# Side-chain replacements in a nanobody against Ruminococcus thioredoxin

The surface around the active-site cysteines of Ruminococcus thioredoxin posed a problem of mixed chemistry. Built mostly from loops, it presented an indole ring and small nonpolar side chains beside exposed backbone, so a binder had to cover the former without leaving the latter short of hydrogen-bond partners. All structures and outcomes below were computed predictions, untested by experiment.

Target sequence: MAVKHLTKENFAQELQVPGKHAVVDFYADWCGPCQGMKPILEELSEECPEVAFYKVNVDEQQALAVQFGISSIPTFCFFDGGALVQTVIGAQPKAQLVRVMEGCWMG

Starting nanobody: QVQLQESGGGLVEAGGSLRLSCLGSGLDEKIEDVGWFRQAPGKEREFVASISGSGGKTNYADSVKGRFTISRDNAKNTVYLQMSSLKPEDTAVYYCAGLMDGYELVWGQGTQVTVSS

Folding the sequences together gives this model.
Amino acid sequence: MAVKHLTKENFAQELQVPGKHAVVDFYADWCGPCQGMKPILEELSEECPEVAFYKVNVDEQQALAVQFGISSIPTFCFFDGGALVQTVIGAQPKAQLVRVMEGCWMG
Amino acid sequence: QVQLQESGGGLVEAGGSLRLSCLGSGLDEKIEDVGWFRQAPGKEREFVASISGSGGKTNYADSVKGRFTISRDNAKNTVYLQMSSLKPEDTAVYYCAGLMDGYELVWGQGTQVTVSS
């Protein structure tokens, strides 16, 4: 619900906002590990209202996947004010994503 | 290093059948989840069908349900797309994409399917 779909048309407007903390989930519908992460991201989006959560379907947004060099899915990219500050490859436990988010923006 | 290779495309009359293969090659690497996609001239690539690494879960685009069947032979590291009741609108280059070792996304080069009316 709160995890918004990014496209090549809205990517910059959504992410390039000073002070904005964002997590982007690059996924595909046919990717089993990606589907397992969906409820986790929905929970985090509700629990962390100060963080914007997004998803990019790599089959629909091939240009974005190429732009960010996505060769593995799921891939989670963490942004601070539009700057990519961390990338995590592969399905993760919820607690691990929380730890990564805390490390990205506490600095 | 790891590659996917499609085969089995060709020219077929409407109502006919073809079987496409997606072969994973590379030392000791196994193809897991696989999706088949197609791209007709002037159109964007669209999803056709997918199959999980175990073979227990399949999904199909509405436009191909009942006509296409996806299956796999893990001993041969190969995924198949059996296409039946083919229509001219199924004409496209067909691609397979797969997860290798559970996460690495690899695409094949594509195989042409042409369905004549």

Numbering ran sequentially along each chain rather than by an antibody scheme. In the starting model, the binder's Asp33, Phe37, Ser50, Ala97, Leu99 and Leu105 surrounded target Trp30. Binder Tyr103 and Leu105 made backbone-to-backbone hydrogen bonds with target Ile73 and Ser71, respectively.

A script chose the replacements, all in the binder. Each design was built from and compared with the incumbent, the best design up to that point.

## Design 1

Val34Ile changed a CDR1 residue that grazed target Trp30. Leu105Arg changed a CDR3 residue that lay against Trp30 and bonded to target Ser71. Predicted affinity was reduced, and the binder could not be placed reliably. A charged group may have suited this nonpolar contact poorly, although neither replacement was tested alone.

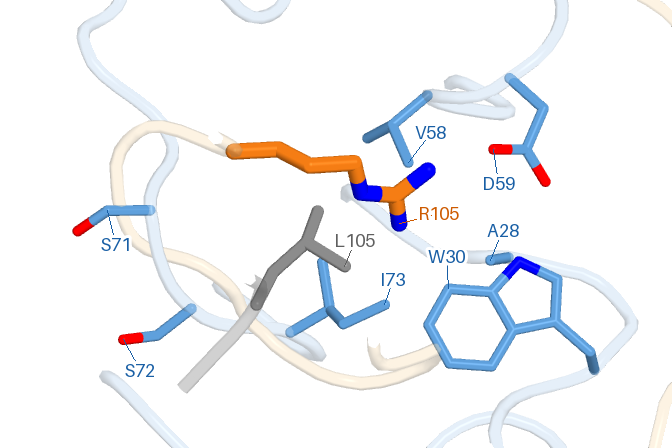
Leu105Arg is overlaid on the earlier pose near target Trp30, Ser71 and Ile73, with the old side chain gray, the new one orange and target residues blue. Only one of the repeated predictions is pictured each time, with dashes for its possible hydrogen bonds; the text goes by what most predictions agree on, which may be fewer bonds.

## Design 2

Gly98Trp and Leu99Val altered CDR3, where Gly98 brushed target Trp30 and Leu99 contacted Trp30, Cys31 and Ile73. Afterwards, the predicted affinity was lower and the pose uncertain. Tryptophan may have crowded the site, or valine may have lacked leucine's reach.

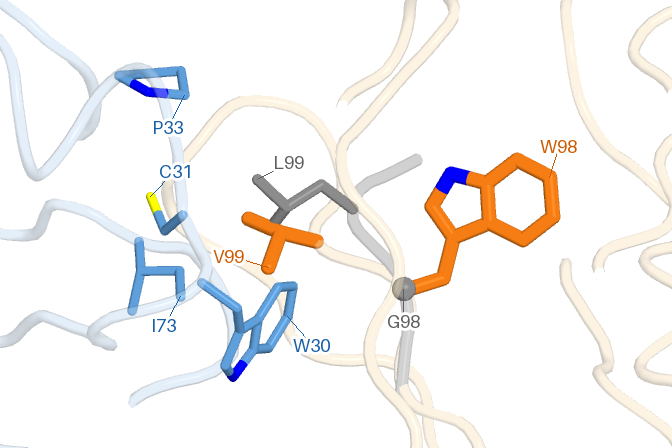
Gly98Trp and Leu99Val are overlaid on the earlier pose near target Trp30, Cys31, Pro33 and Ile73.

## Design 3

Ser50Phe in CDR2 and Ala97Trp in CDR3 enlarged small residues that both rested against target Trp30. The prediction marked affinity down and gave no dependable complex. The added rings plausibly filled space needed by the target's indole.

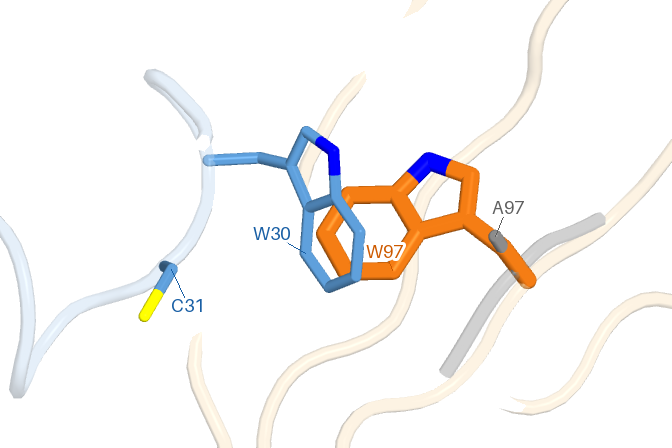
Ala97Trp is overlaid on the earlier pose near target Trp30 and Cys31.

## Design 4

Gly35Leu, Leu99His and Tyr103Ile came together. CDR1 Gly35 skimmed target Trp30, Leu99 met Trp30, Cys31 and Ile73, and Tyr103 bonded to the Ile73 backbone. The predicted outcome for target engagement was a loss, with no trustworthy pose. Bulk at 35, polarity at 99 or branching at 103 could each have contributed.

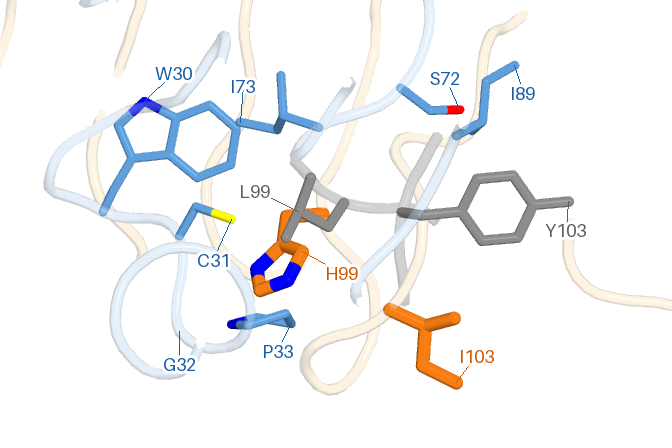
Leu99His and Tyr103Ile are shown with target Trp30, Cys31, Ser72 and Ile73.

## Design 5

Leu99Asn placed an amide where leucine met target Trp30, Cys31 and Ile73. Glu104Arg reversed the charge of a CDR3 residue in light contact with target Ser71 and Ser72. According to the prediction, this variant bound worse than the incumbent, and its placement was unresolved. An amide would probably have been costly to bury among these nonpolar groups.

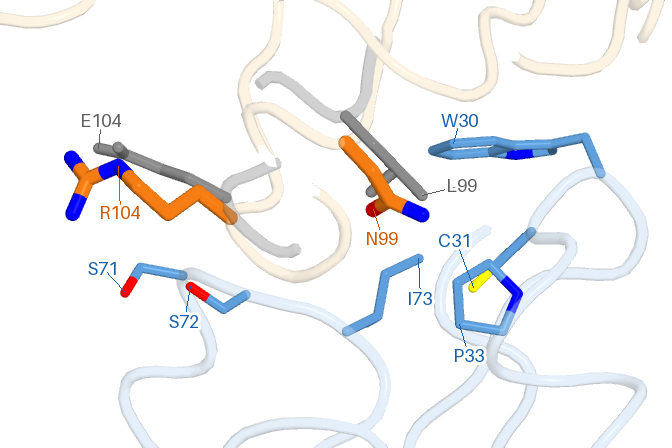
Leu99Asn and Glu104Arg are shown with target Trp30, Ser71, Ser72 and Ile73.

## Design 6

Leu99Ile alone changed the residue touching target Trp30, Cys31 and Ile73. Predicted affinity was reduced, and no reliable arrangement emerged. Because these isomers share size and nonpolar character, shape was the likely cause: isoleucine branches nearer the backbone, which can alter both fit and loop conformation.

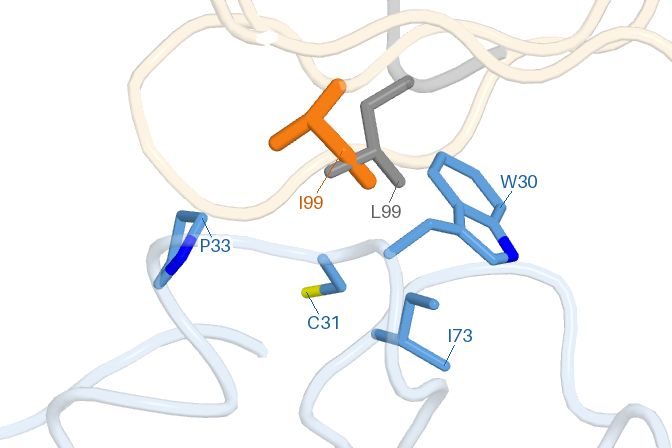
Leu99Ile is shown with target Trp30, Cys31, Pro33 and Ile73.

## Design 7

Gly35Phe added a ring where glycine grazed target Trp30, and Leu99Arg added charge against Trp30, Cys31 and Ile73. After these replacements, the computed affinity was lower and the complex poorly defined. Crowding of the indole and burial of a charge were both possible causes.

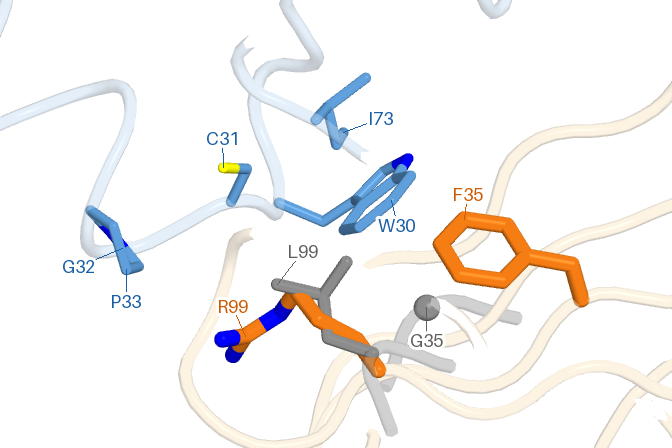
Gly35Phe and Leu99Arg are shown with target Trp30, Cys31, Pro33 and Ile73.

## Design 8

Gly53Leu changed a CDR2 residue without lasting target contact, while Glu104Arg changed the one brushing target Ser71 and Ser72. Predicted affinity went up, and this design became the incumbent. Leu53 stayed clear of the target and Arg104 only grazed the same serines, so the contacts did not explain the gain. The presence of Arg104 here did suggest that Asn99 had been the liability in design 5.

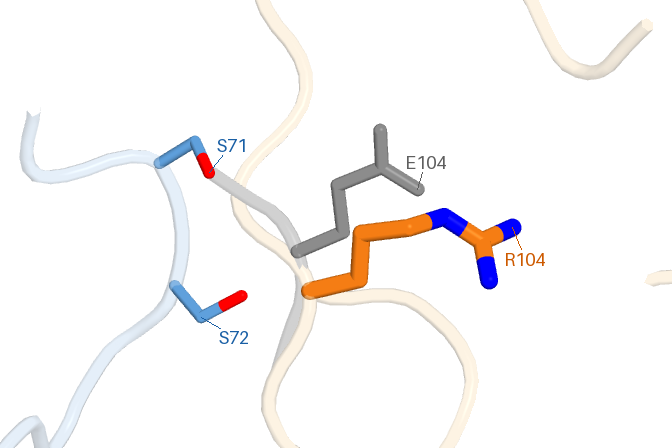
Glu104Arg is shown with target Ser71 and Ser72.

## Design 9

Leu99Lys replaced a leucine now touching target Trp30, Cys31, Pro33 and Ile73, and Arg104Pro replaced the arginine near Ser71 and Ser72. The modelled outcome was a large loss of engagement, with no credible pose. Lysine may have buried a charge, and proline may have distorted the backbone between the hydrogen-bonding residues 103 and 105.

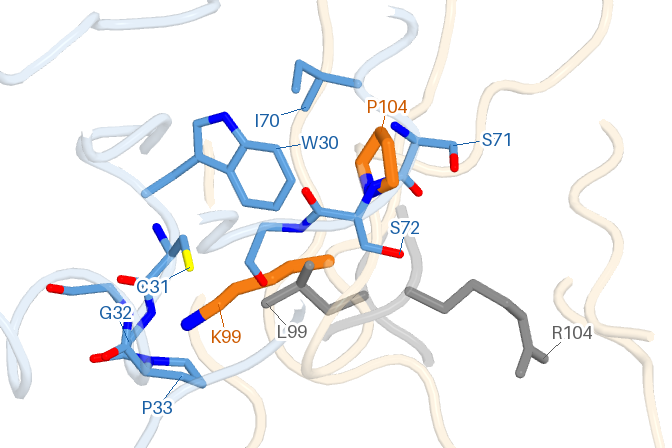
Leu99Lys and Arg104Pro are overlaid on the earlier pose near target Trp30, Pro33, Ser71 and Ile73.

## Design 10

Asp33Ala and Val34Thr altered CDR1. Asp33 lay against target Trp30 and hydrogen-bonded to the Gly32 backbone, while Val34 touched Trp30 only lightly. The variant was predicted to bind far worse than the incumbent and could not be positioned with confidence. Losing the carboxylate probably removed a polar anchor, though Thr34 may have shared the blame.

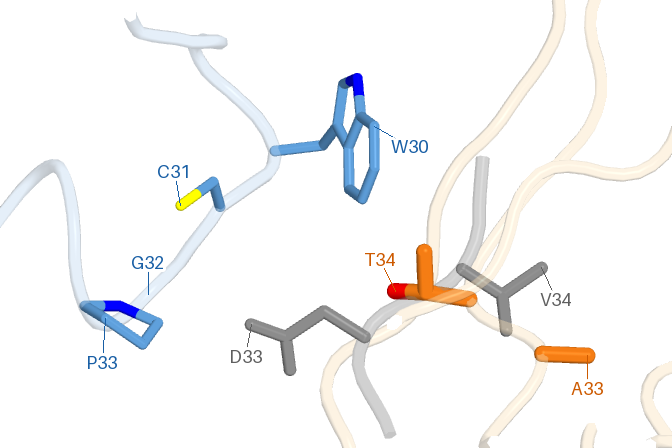
Asp33Ala and Val34Thr are overlaid on the earlier pose near target Trp30 and Gly32.

## Design 11

Ser50Thr added a methyl group to a residue now just grazing target Trp30. Tyr103Phe removed the hydroxyl from a residue that contacted target Ser72 and Ile89 and bonded to the Ile73 backbone. Predicted affinity was greatly reduced, leaving the pose in doubt. Tight space beside the indole or loss of polarity at 103 might have mattered, but the two could not be separated.

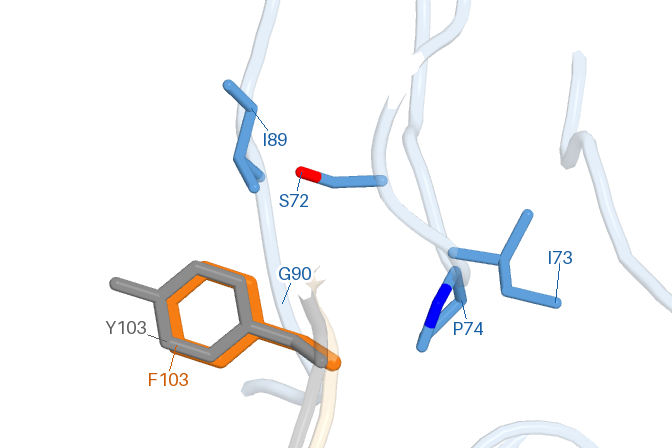
Tyr103Phe is shown with target Ser72, Ile73 and Ile89.

## Design 12

Tyr103Asn alone removed the ring that rested on target Ser72 and Ile89, at the position bonded to Ile73. After this replacement, the predicted affinity was higher, and the design became the incumbent. Asn103 kept the backbone hydrogen bond but lost the packing. The ring was apparently dispensable in this setting, although the contacts did not explain the gain.

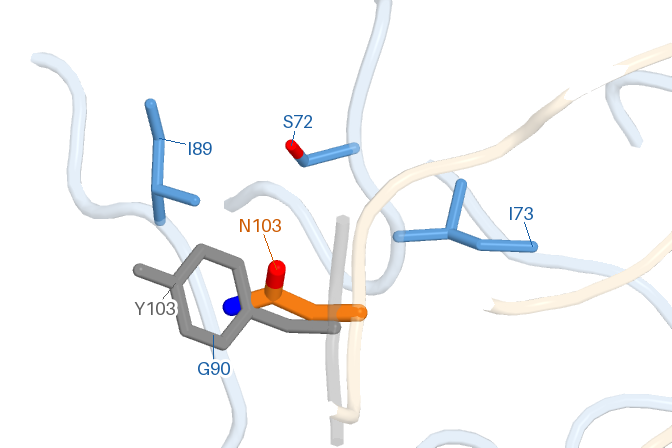
Tyr103Asn is shown with target Ser72, Ile73 and Ile89.

## Design 13

Gly98Met, Leu99Phe and Leu105Trp enlarged CDR3 residues bordering target Trp30. Both leucines also touched Ile73, with Leu99 reaching Cys31 and Leu105 bonding to Ser71. Computed affinity dropped sharply, and no dependable pose was found. The combined bulk probably overfilled the space around Trp30 and Ile73.

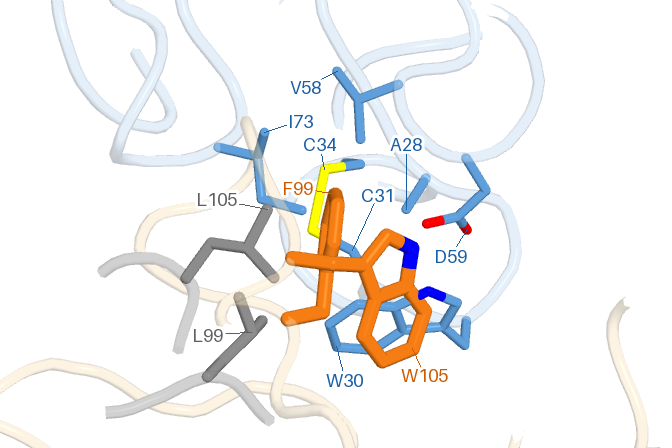
Leu99Phe and Leu105Trp are overlaid on the earlier pose near target Trp30, Cys31 and Ile73.

## Design 14

Asp33Glu lengthened the side chain that met target Trp30 and bonded to Gly32, and Arg104Ser shortened the one skimming Ser71 and Ser72. The predicted outcome was a large loss of engagement and an uncertain complex. Glutamate kept the charge but may have misplaced it; an effect of Ser104 was not excluded.

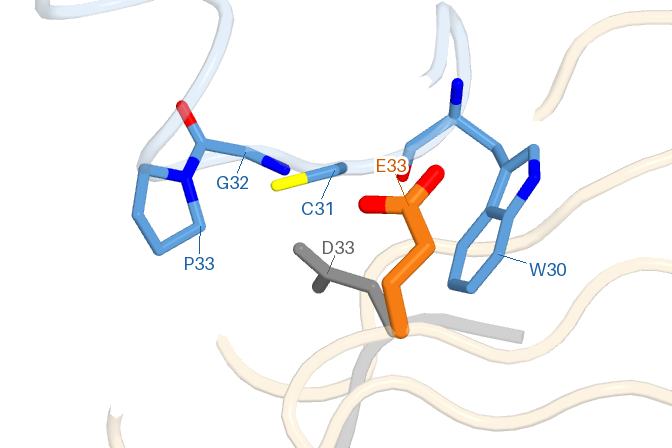
Asp33Glu is shown with target Trp30, Cys31, Gly32 and Pro33.

## Design 15

Glu32Ile in CDR1 and Asp101Ser in CDR3 removed acids that had no persistent target contact. Asn103Tyr restored the ring at the residue bonded to target Ile73. According to the prediction, this variant bound far better than the incumbent, which it replaced.

Ile32 now met target Pro33, while Ser101 stayed off the target. Tyr103 kept its backbone bond and lay against Pro33, Gly90 and Ala91, rather than Ser72 and Ile89 as before. Binder Phe47 gained contact with Trp30, and Leu99 lost contact with Ile73. Covering the nonpolar proline ring plausibly helped, but no single replacement could be credited.

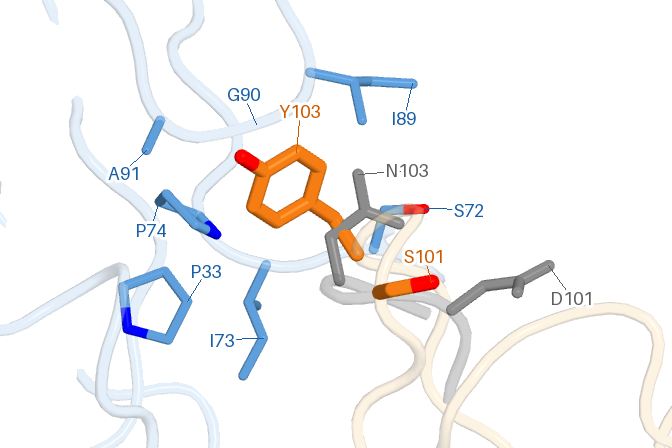
Asn103Tyr and Asp101Ser are shown with target Pro33, Ile73, Gly90 and Ala91.

## Design 16

Asp28Thr in CDR1 and Gly55Ser in CDR2 changed residues lying away from the target. Predicted affinity improved, and both were carried forward. Neither new residue made a lasting contact, so the interface offered no explanation.

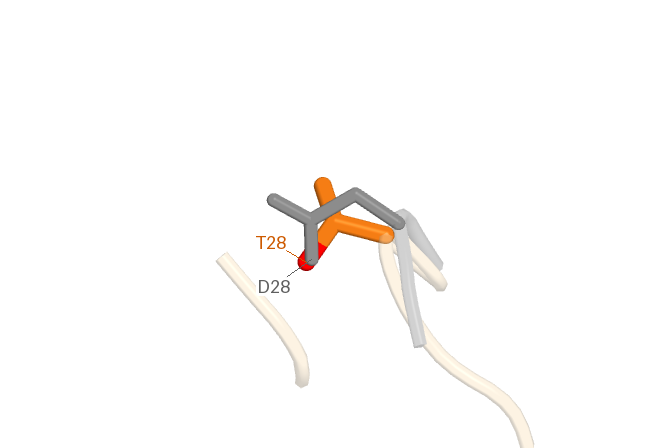
Asp28Thr is shown, with no target residue close enough to be drawn.

## Design 17

Asp33Ser, Ser50Trp and Leu105Phe changed residues that all contacted target Trp30. Asp33 also bonded to Gly32, while Leu105 touched Ile73 and bonded to Ser71. Afterwards, the modelled affinity was much lower and the placement unreliable. Serine may have failed to reach Gly32, and either new ring may have crowded the indole.

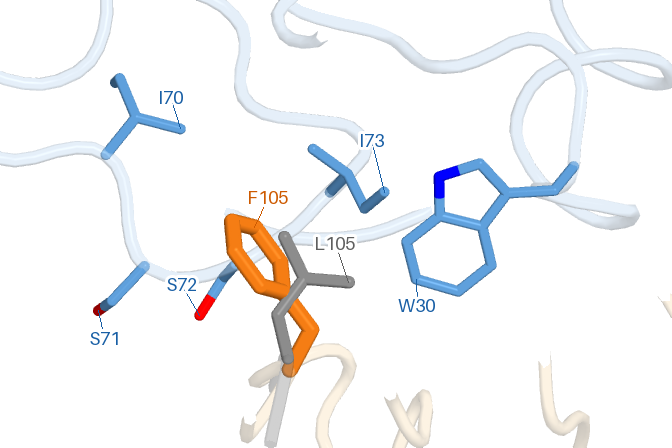
Leu105Phe is shown with target Trp30, Ser71 and Ile73.

## Design 18

Met100Leu changed a CDR3 residue without sustained target contact. Leu105Ile reshaped the residue that touched target Trp30 and Ile73 and bonded to Ser71. Predicted affinity rose, making this the incumbent. Ile105 kept those interactions, Leu100 remained off the target, and Leu99 regained Ile73. A subtle repacking of CDR3 by either replacement may have been responsible.

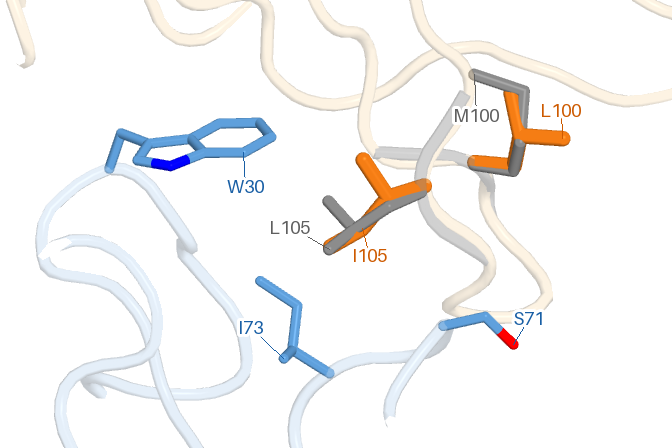
Leu105Ile and Met100Leu are shown with target Trp30, Ser71 and Ile73.

## Design 19

Gly35Ser added a small side chain beside target Trp30. Tyr103Ile replaced a tyrosine that by now contacted target Pro33, Ile73, Pro74, Gly90 and Ala91 and still bonded to Ile73. The predicted outcome was a large loss of engagement, with no reliable pose. Isoleucine probably could not cover the same surface, and even serine may have been too large at 35.

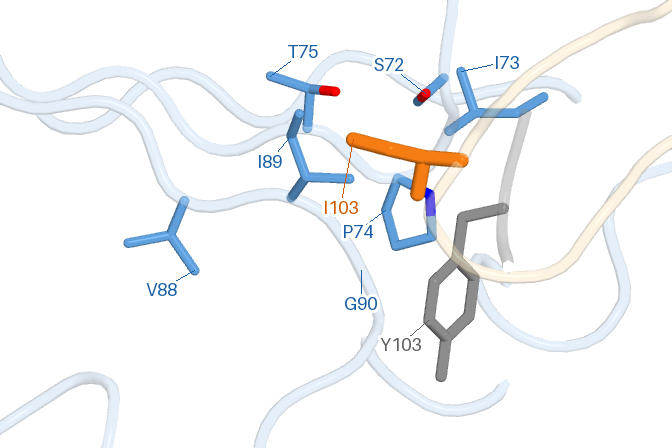
Tyr103Ile is overlaid on the earlier pose near target Ile73, Pro74, Ile89 and Gly90.

## Final design

Design 18 was the best overall, with a confidently modelled interface and far better predicted binding than the start. It carried Asp28Thr, Glu32Ile, Gly53Leu, Gly55Ser, Met100Leu, Asp101Ser, Glu104Arg and Leu105Ile, while position 103 had returned to tyrosine.

Final sequence: QVQLQESGGGLVEAGGSLRLSCLGSGLTEKIIDVGWFRQAPGKEREFVASISLSSGKTNYADSVKGRFTISRDNAKNTVYLQMSSLKPEDTAVYYCAGLLSGYRIVWGQGTQVTVSS

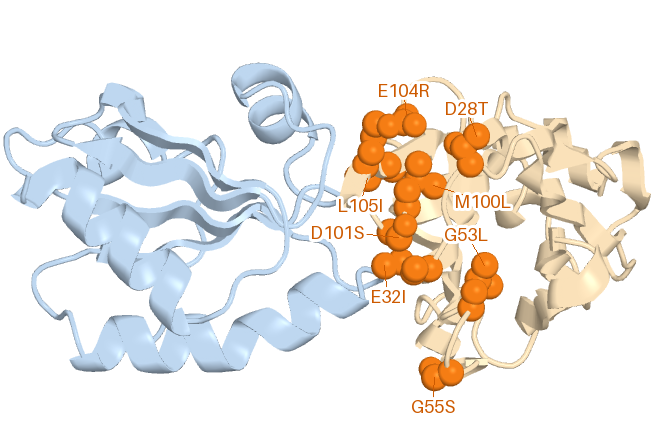
The final complex is shown with the target pale blue, the binder pale orange and side chains that differ from the start as orange spheres.

## What the predictions favored

The predictions favored a snug enclosure for target Trp30, built from binder Asp33, Phe37, Phe47, Ser50, Ala97, Leu99 and Ile105. Position 99 gave the clearest preference, since even isoleucine alone did worse than leucine. Position 105 accepted leucine or isoleucine, whereas designs with arginine or an aromatic ring there lost ground.

Polar anchoring came from binder Asp33 to the target Gly32 backbone, and from the backbones of binder 103 and 105 to target Ile73 and Ser71. Framework Arg45 added a hydrogen bond to target Gln62, and Phe37 also touched Asp59. The largest predicted gain accompanied coverage of target Pro33 by binder Ile32 and Tyr103, although asparagine at 103 had been preferred in an earlier background.

The predictions argued against enlarging binder Gly35, Ser50, Ala97 or Gly98, replacing Asp33, or placing proline between the CDR3 backbone anchors, though these changes were only tested in combinations. Overall, they favored preserving the close fit around Trp30 and the backbone pairing, while adding nonpolar contact at the rim near Pro33.